Single replacements in a nanobody modelled against an addiction module antitoxin

The starting design was a 126-residue nanobody that sat against the helices and N-terminal loop of an addiction module antitoxin from Hyphomicrobiales. All structures and binding effects described here were computed, and however reasonable they appear, none was measured.

Target sequence: MVLETTRFDVLDHLKTPEERVAYLEAAFEDGDPSLIAHALGDVARSIGMTTVAKEAGITREALYRSLSENGDPKLSTLLGVMKALGLHLSVTATDKRAA

Starting nanobody, numbered sequentially along the chain: QVQLVESGGGLVQAGDSLRLSCAASGRSSKFDVEGWFRQALGKEREFVAVIVFGGRSTYYTDSVKGRFTISRDNAKNTVYLQMNSLKPEDTAVYYCARIVREPDPDSDSYIEYDYWGQGTQVTVSS

Predicted starting complex, target first:
Amino acid sequence: MVLETTRFDVLDHLKTPEERVAYLEAAFEDGDPSLIAHALGDVARSIGMTTVAKEAGITREALYRSLSENGDPKLSTLLGVMKALGLHLSVTATDKRAA
Amino acid sequence: QVQLVESGGGLVQAGDSLRLSCAASGRSSKFDVEGWFRQALGKEREFVAVIVFGGRSTYYTDSVKGRFTISRDNAKNTVYLQMNSLKPEDTAVYYCARIVREPDPDSDSYIEYDYWGQGTQVTVSS
């Protein structure tokens, strides 16, 4: 018996912390706030929206709206979600010279 | 409201390379999953390769890893599948697909709307 899926589900590829970080880094590298919000929504769904919302200190519905395609989360919401995901933001200067 | 047109299929010998193209018109979004699925005669359609985030994340089924490369030209709204080291078991109709995902507010799931091209035949002889 061969178990095959006829569909692709991104959430099946977001089960480990390493997979989640790689996914989010791709979105942040793009820089589009809507893409970043959507990517955070994917990761939050892979964990559970109710769980993430509780840890971020907001309602599930507020989290849903903030992380939707048309969402524009406040900075405090973004940081709360990152903390709930076990992540923090850091900044690195860009070095344009080749080594 | 997405139209997908595949091209580049054909008959080749084992070990050859082939490049498929999928030109899309209509809606364009980095939120969509875009890519290629295939269906061999008498088998179910299977995932081959997809792009997310306009090319920044890619995923492959195990049997094609290292041989196939998916890429996207965002200016042309076109997705490519470079197929190297082709084997007879790669023989199938290859379908370009775009999967539009809308979050379901009542679950941890998505409502999905799939758009498919007409398919292009790839035949690999031994």
């Amino acid at each position: 018996m061969v178990l095959e899926t006829t569909r692709f589900d991104v959430l099946d590829h977001l089960k480990t912390p390493e997979e989640r970080v790689a996914y989010l880094e791709a979105a942040f590298e793009d820089g589009d706030p809507s893409l970043i919000a959507h990517a955070l929504g994917d990761v939050a769904r892979s964990i559970g929206m109710t769980t993430v919302a509780k840890e971020a200190g907001i309602t599930r519905e507020a989290l849903y709206r903030s992380l939707s395609e048309n969402g524009d989360p406040k900075l405090s919401t973004l940081l709360g979600v990152m903390k709930a995901l076990g992540l923090h933001l850091s900044v690195t200067a860009t070095d344009k010279r080749a080594a | 409201q997405v139209q997908l047109v595949e091209s580049g299929g054909g008959l080749v010998q084992a070990g050859d390379s082939l490049r498929l193209s999928c030109a899309a018109s209509g809606r364009s979004s980095k939120f969509d999953v875009e890519g290629w699925f295939r269906q061999a005669l008498g088998k179910e359609r299977e995932f081959v390769a997809v792009i997310v985030f306009g090319g920044r994340s890619t995923y492959y089924t195990d049997s094609v890893k290292g041989r196939f490369t998916i890429s996207r030209d965002n200016a042309k709204n076109t997705v490519y599948l470079q197929m190297n080291s082709l084997k007879p078991e790669d023989t199938a109709v290859y379908y370009c697909a775009r999967i539009v995902r809308e979050p379901d507010p009542d679950s941890d799931s998505y409502i999905e709307y799939d758009y498919w091209g007409q398919g292009t035949q790839v035949t690999v002889s031994s």

In CDR1, binder Lys30 formed a salt bridge with target Asp30, and binder Phe31 lay against the helix bearing target Leu35 and His38. In CDR2, binder Phe53 packed against target Tyr23, Leu35 and Ala39, while binder Arg56 paired with target Glu29 and Asp30. Binder Val33, Phe47, Val50 and Tyr59 gathered around target Phe8. CDR3 reached target Arg7, Asp42, Arg45, Arg60 and Tyr64. Each mutant carried one replacement in the nanobody and was compared with the parent sequence, meaning the best design up to that point.

The S57K replacement altered a CDR2 serine that only grazed target Tyr23 and Ala26. Predicted binding was improved, and the mutant became the parent sequence. Lys57 packed against target Ala26, and elsewhere binder Arg101 gained a hydrogen bond to target His38. The lysine formed no salt bridge, so the benefit probably came from its longer aliphatic chain reaching a helix surface that serine left uncovered.

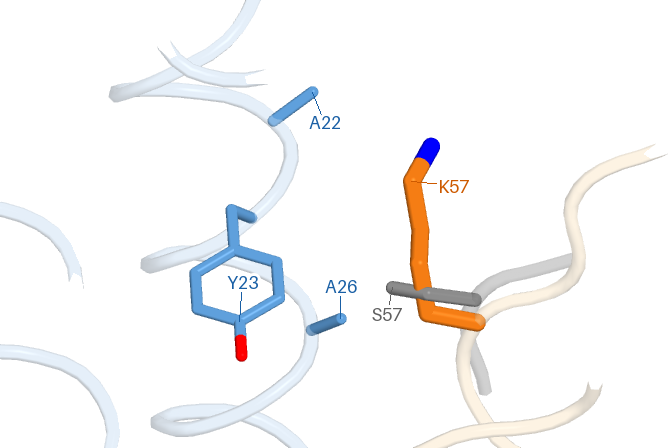
S57K is shown with the old side chain in gray, the new one in orange, and target Ala22, Tyr23 and Ala26 in blue. Dashes in these pictures mark polar contacts in a single prediction; the text goes by what most predictions agree on, which may be fewer bonds.

In CDR1, S29K replaced a serine that had no persistent contact with the target. Predicted binding was unchanged, and the parent sequence was kept. Lys29 formed a salt bridge with target Glu69, and binder Arg101 touched target Val10. However, binder Lys30 lost a salt bridge it had been making with target Asp32, and binder Phe31 lost contact with target Ser34. The gains and losses may have cancelled.

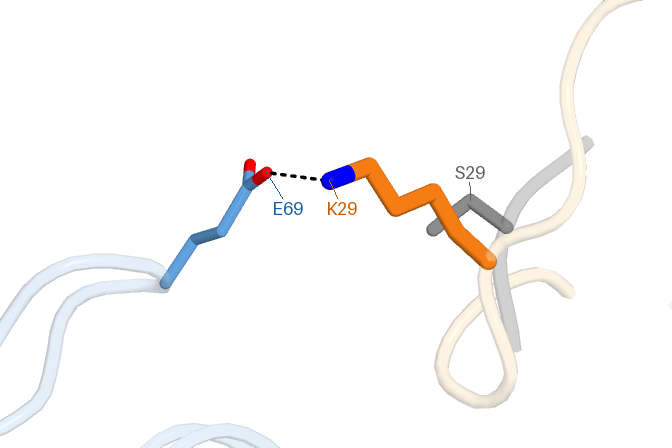
S29K is shown with target Glu69.

The F31L mutant changed the CDR1 phenylalanine that rested on target Ser34, Leu35, His38 and Glu69. The modelled interface neither improved nor deteriorated, so Phe31 stayed. Leucine retained the contacts with target Leu35 and His38 but not the others, and binder Arg101 again met target Val10. The full reach of the aromatic ring appeared to be dispensable.

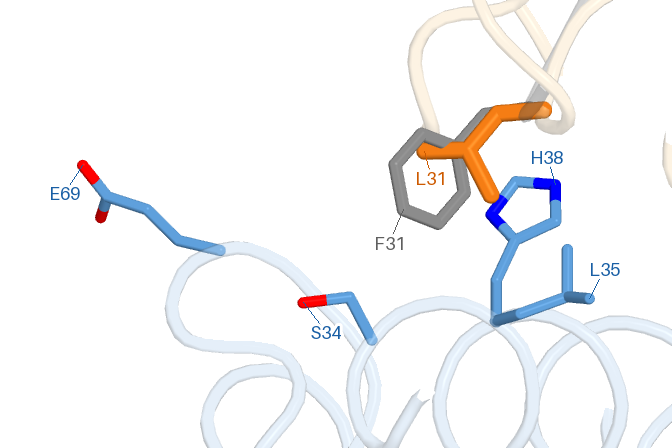
F31L is shown with target Ser34, Leu35, His38 and Glu69.

K57L exchanged the newly introduced lysine, which lay on target Ala26, for leucine. This left predicted binding about level, and Lys57 was retained. Leu57 packed against both target Tyr23 and Ala26, while binder Phe47 reached target His13 and binder Arg101 reached target Val10. The similar performance of leucine and lysine suggested that this position benefited from nonpolar bulk beyond that of serine, with no need for a positive charge.

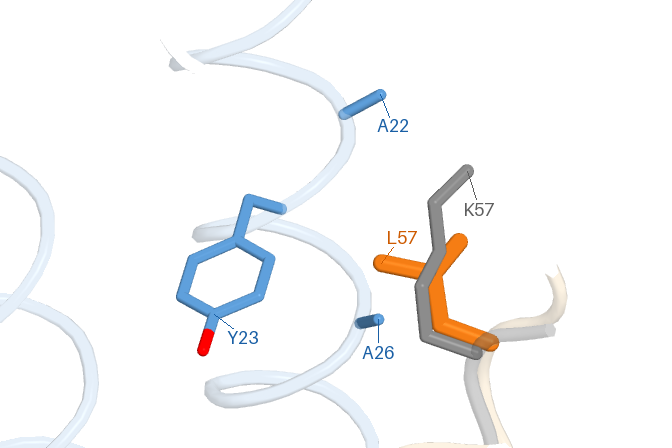
K57L is shown with target Ala22, Tyr23 and Ala26.

Binder Arg56 in CDR2, which in the parent sequence lay against target Glu29 and Asp30 and formed a salt bridge with the latter, was replaced in R56K. No appreciable change in binding was predicted, and the arginine was kept. Lys56 touched only Asp30 and made no salt bridge. Either that ion pair contributed little, or a positive charge near the acidic residues was sufficient.

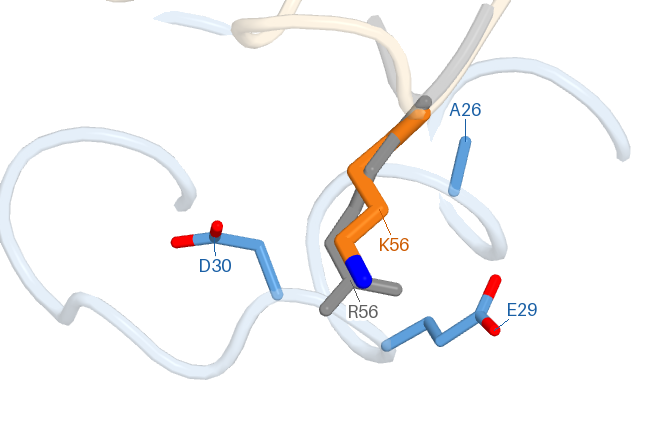
R56K is shown with target Ala26, Glu29 and Asp30.

F31V placed a small branched residue where the CDR1 phenylalanine had covered target Ser34, Leu35, His38 and Glu69. Predicted binding was again unchanged, and the mutant was set aside. Val31 touched target His38 and Glu69, binder Ser29 gained a hydrogen bond to Glu69, and binder Arg101 contacted target Val10. The salt bridge from binder Lys30 to target Asp32 was lost, as was the hydrogen bond from binder Tyr110 to target Arg45. Even the contact between position 31 and target Leu35 therefore seemed unnecessary.

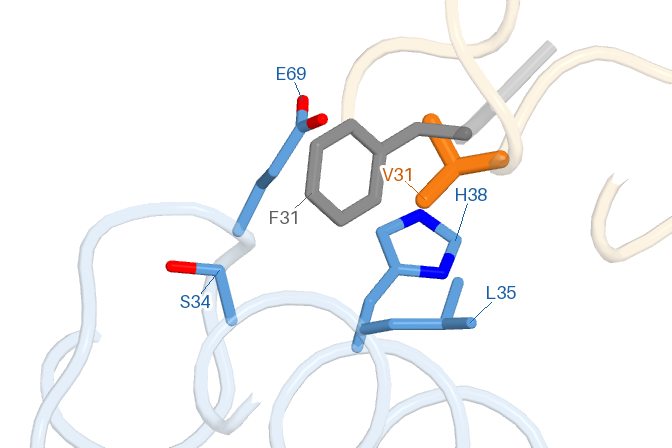
F31V is shown with target Ser34, Leu35, His38 and Glu69.

The F31E replacement put a negative charge at the same site, removing the ring that spanned target Ser34, Leu35, His38 and Glu69. The mutant was predicted to bind about as well as the parent sequence and was not carried forward. Glu31 packed on target His38 but lay near the like charge of target Glu69. Binder Lys30 again lost target Asp32, and binder Arg101 gained target Val10. With phenylalanine, leucine, valine and glutamate all comparable, position 31 probably supplied little of the predicted affinity.

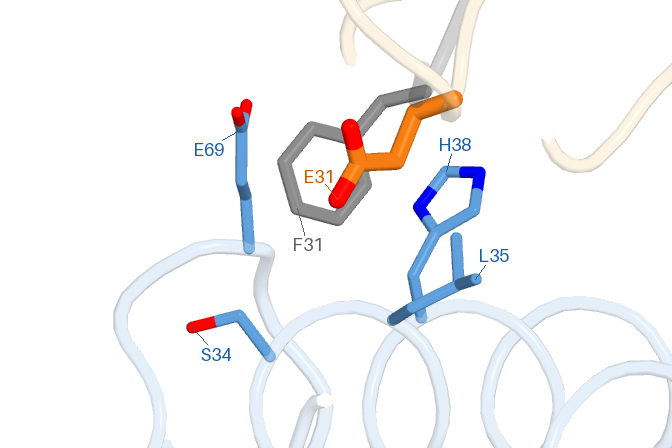
F31E is shown with target Ser34, Leu35, His38 and Glu69.

R27Y changed a CDR1 arginine that made no lasting contact with the target. The modelled interface was no better or worse, and the parent sequence stood. Tyr27 also failed to engage the target, although framework Phe37 of the binder picked up a contact with target Arg7. Position 27 apparently lay too far toward the periphery for this exchange to matter.

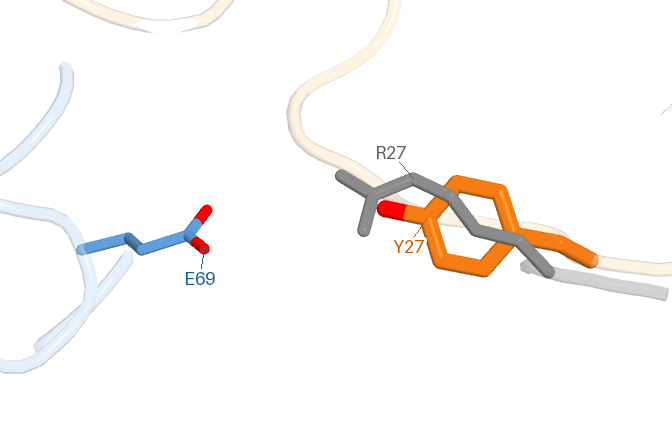
R27Y is shown with target Glu69.

In the parent sequence, CDR2 residue Phe53 occupied a hydrophobic patch formed by target Tyr23, Ala26, Ala27, Leu35 and Ala39, and F53V shortened this side chain. Predicted binding held steady, and the replacement was not adopted. Valine kept all of these contacts except Ala39. Binder Arg56 gained packing against target Ala26, while binder Arg101 lost its hydrogen bond to target His38. The patch seemed to accept a smaller nonpolar residue as readily as an aromatic one.

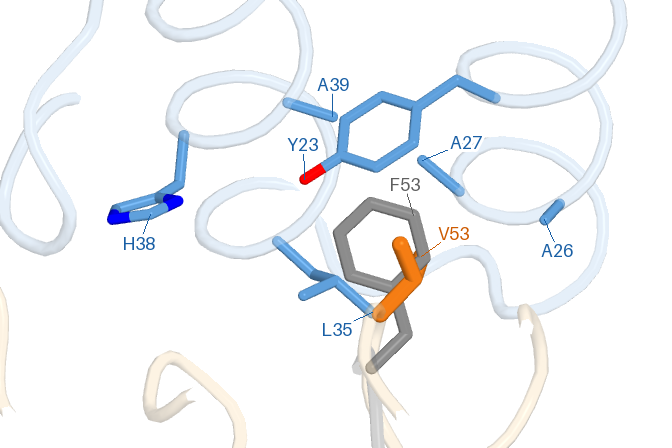
F53V is shown with target Tyr23, Ala26, Ala27, Leu35, His38 and Ala39.

D114Y replaced an aspartate near the end of CDR3 that made only marginal contact with target Thr6. This replacement was predicted to strengthen binding, and it joined S57K in the parent sequence. Tyr114 packed against target Arg7 and formed a hydrogen bond to the backbone of target Phe8. Tyrosine likely suited this loop because its ring could lie along the arginine side chain while its hydroxyl reached the main chain, neither of which the short aspartate had done.

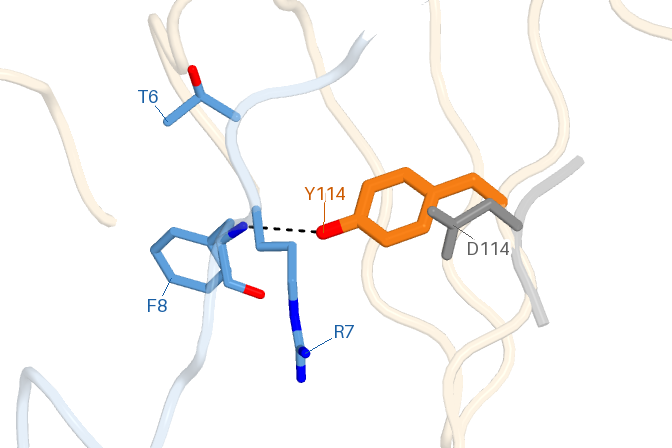
D114Y is shown with target Thr6, Arg7 and Phe8.

Binder Pro105 in CDR3 packed on target Tyr64 and used its backbone to form a hydrogen bond with target Arg60. The P105E mutant showed no clear shift in predicted binding, so proline was retained. Glu105 preserved both interactions, while bringing its charge close to that of target Glu61. A main-chain hydrogen bond can survive a change of side chain, which may explain the tolerance.

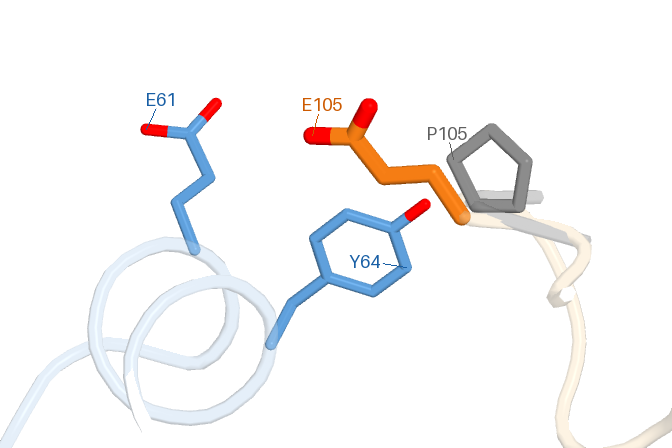
P105E is shown with target Glu61 and Tyr64.

The R101Q replacement removed a CDR3 arginine that formed a hydrogen bond with target His38 and a salt bridge with target Asp42. Predicted binding was essentially unchanged, and Arg101 remained in the parent sequence. Gln101 merely brushed target Phe8 and Val10. Binder Pro103 traded its packing on target Tyr64 for target Arg45, and binder Tyr110 lost its hydrogen bond to Arg45. The contacts did not explain why these losses cost so little.

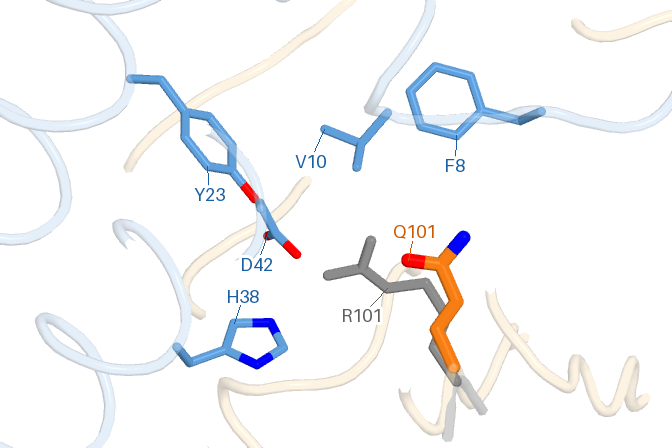
R101Q is shown with target Phe8, Val10, Tyr23, His38 and Asp42.

K30R altered the CDR1 lysine that paired with target Asp30 and Asp32 and packed against Asp32 and Leu35. The modelled interface was of similar quality, and the lysine was kept. Arg30 maintained the salt bridges and the packing on Asp32, but no longer touched Leu35. Either basic residue appeared able to complement this acidic site.

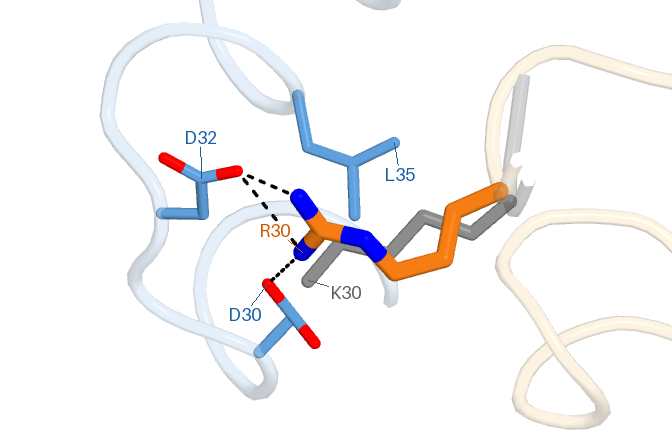
K30R is shown with target Asp30, Asp32 and Leu35.

In CDR3, S109K lengthened a serine that scarcely reached target Arg45. It was predicted neither to strengthen nor to weaken binding and was not retained. Lys109 found no stable partner on the target, probably because it extended into solvent.

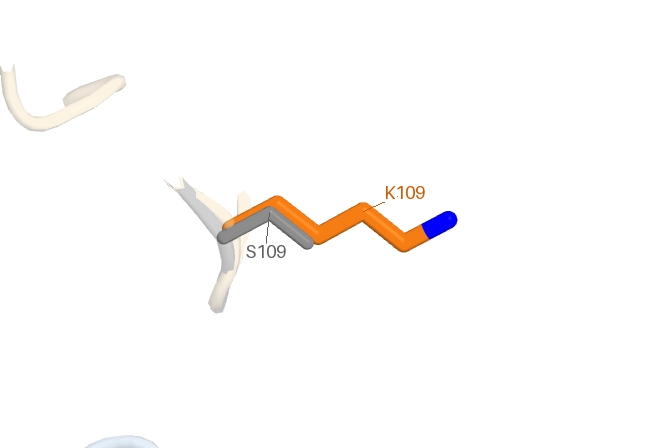
S109K is shown, with no target residue near enough to be drawn.

S109Y substituted an aromatic residue for the same serine at the fringe of target Arg45. Predicted binding did not move appreciably, and Ser109 stayed. Like the lysine, Tyr109 made no sustained contact with the target. Added bulk presumably offered nothing at a position directed away from the interface.

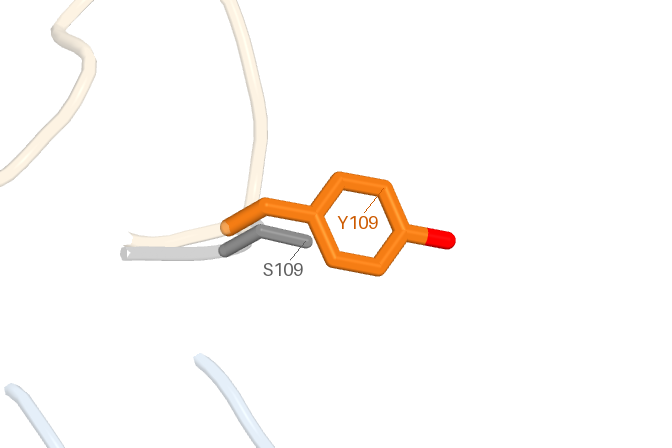
S109Y is shown, with no target residue close enough to appear.

The F53L mutant changed the CDR2 phenylalanine seated among target Tyr23, Ala26, Ala27, Leu35 and Ala39. The modelled interface improved, and the replacement was carried forward. Leu53 packed against target Tyr23, Ala27 and Leu35, while binder Arg56 took up contact with target Ala26. That arginine contact had also appeared with valine, without benefit, so it was unlikely to account for the gain alone. Leucine may have fitted the patch better than either the rigid ring or the shorter valine, although the contacts did not establish this and valine was assessed before D114Y was added.

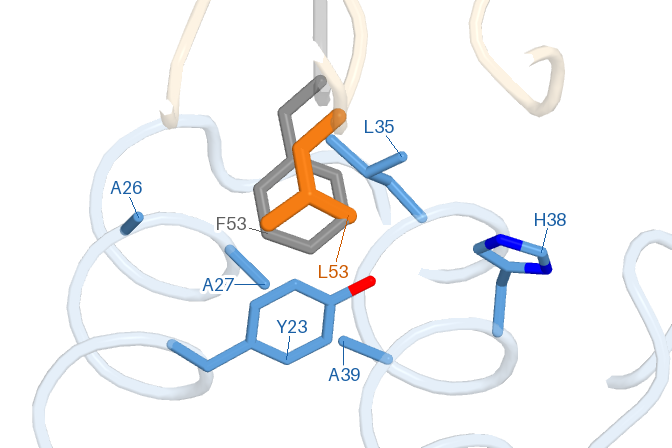
F53L is shown with target Tyr23, Ala26, Ala27, Leu35, His38 and Ala39.

The best design overall combined S57K, D114Y and F53L. Its predicted binding was greatly improved over that of the starting design, and its interface was modelled with confidence.

Final nanobody: QVQLVESGGGLVQAGDSLRLSCAASGRSSKFDVEGWFRQALGKEREFVAVIVLGGRKTYYTDSVKGRFTISRDNAKNTVYLQMNSLKPEDTAVYYCARIVREPDPDSDSYIEYYYWGQGTQVTVSS

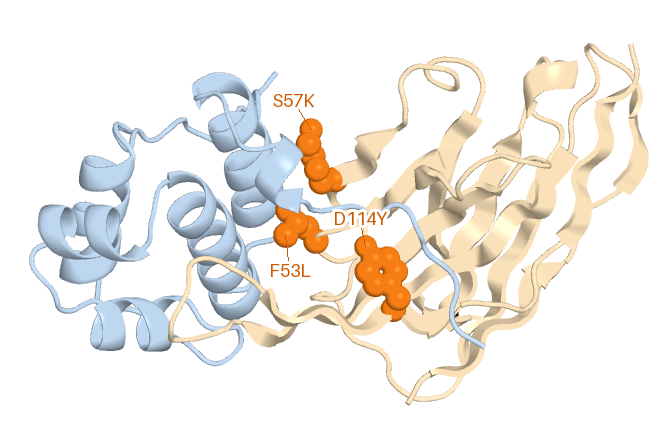
The final complex is shown with the target in pale blue, the binder in pale orange, and the side chains that differ from the starting design as orange spheres.

For this target, the predictions favored a medium-sized aliphatic residue, leucine, at binder position 53 against target Tyr23, Ala27 and Leu35. They also favored a side chain at position 57 long enough to cover target Ala26, and tyrosine at position 114 to engage target Arg7 and the Phe8 backbone. These additions built on binder Val33, Phe47, Val50 and Tyr59, which offered nonpolar surfaces to target Phe8. They also built on a polar CDR3 network, with binder Asp108 meeting target Arg60, binder Tyr110 meeting target Asp42 and Arg45, and binder Glu112 meeting target Arg7. Those positions were not varied, so their importance was inferred from contacts alone. Basic residues at binder positions 30 and 56 matched the acidic patch around target Asp30, whereas positions 31, 101 and 105 tolerated the changes tried.

No replacement clearly reduced predicted binding, so the predictions mainly showed which choices were unproductive. The ones to avoid were short polar residues at binder positions 57 and 114, added bulk at the non-contacting positions 27 and 109, and reliance on an extra peripheral salt bridge such as that from position 29.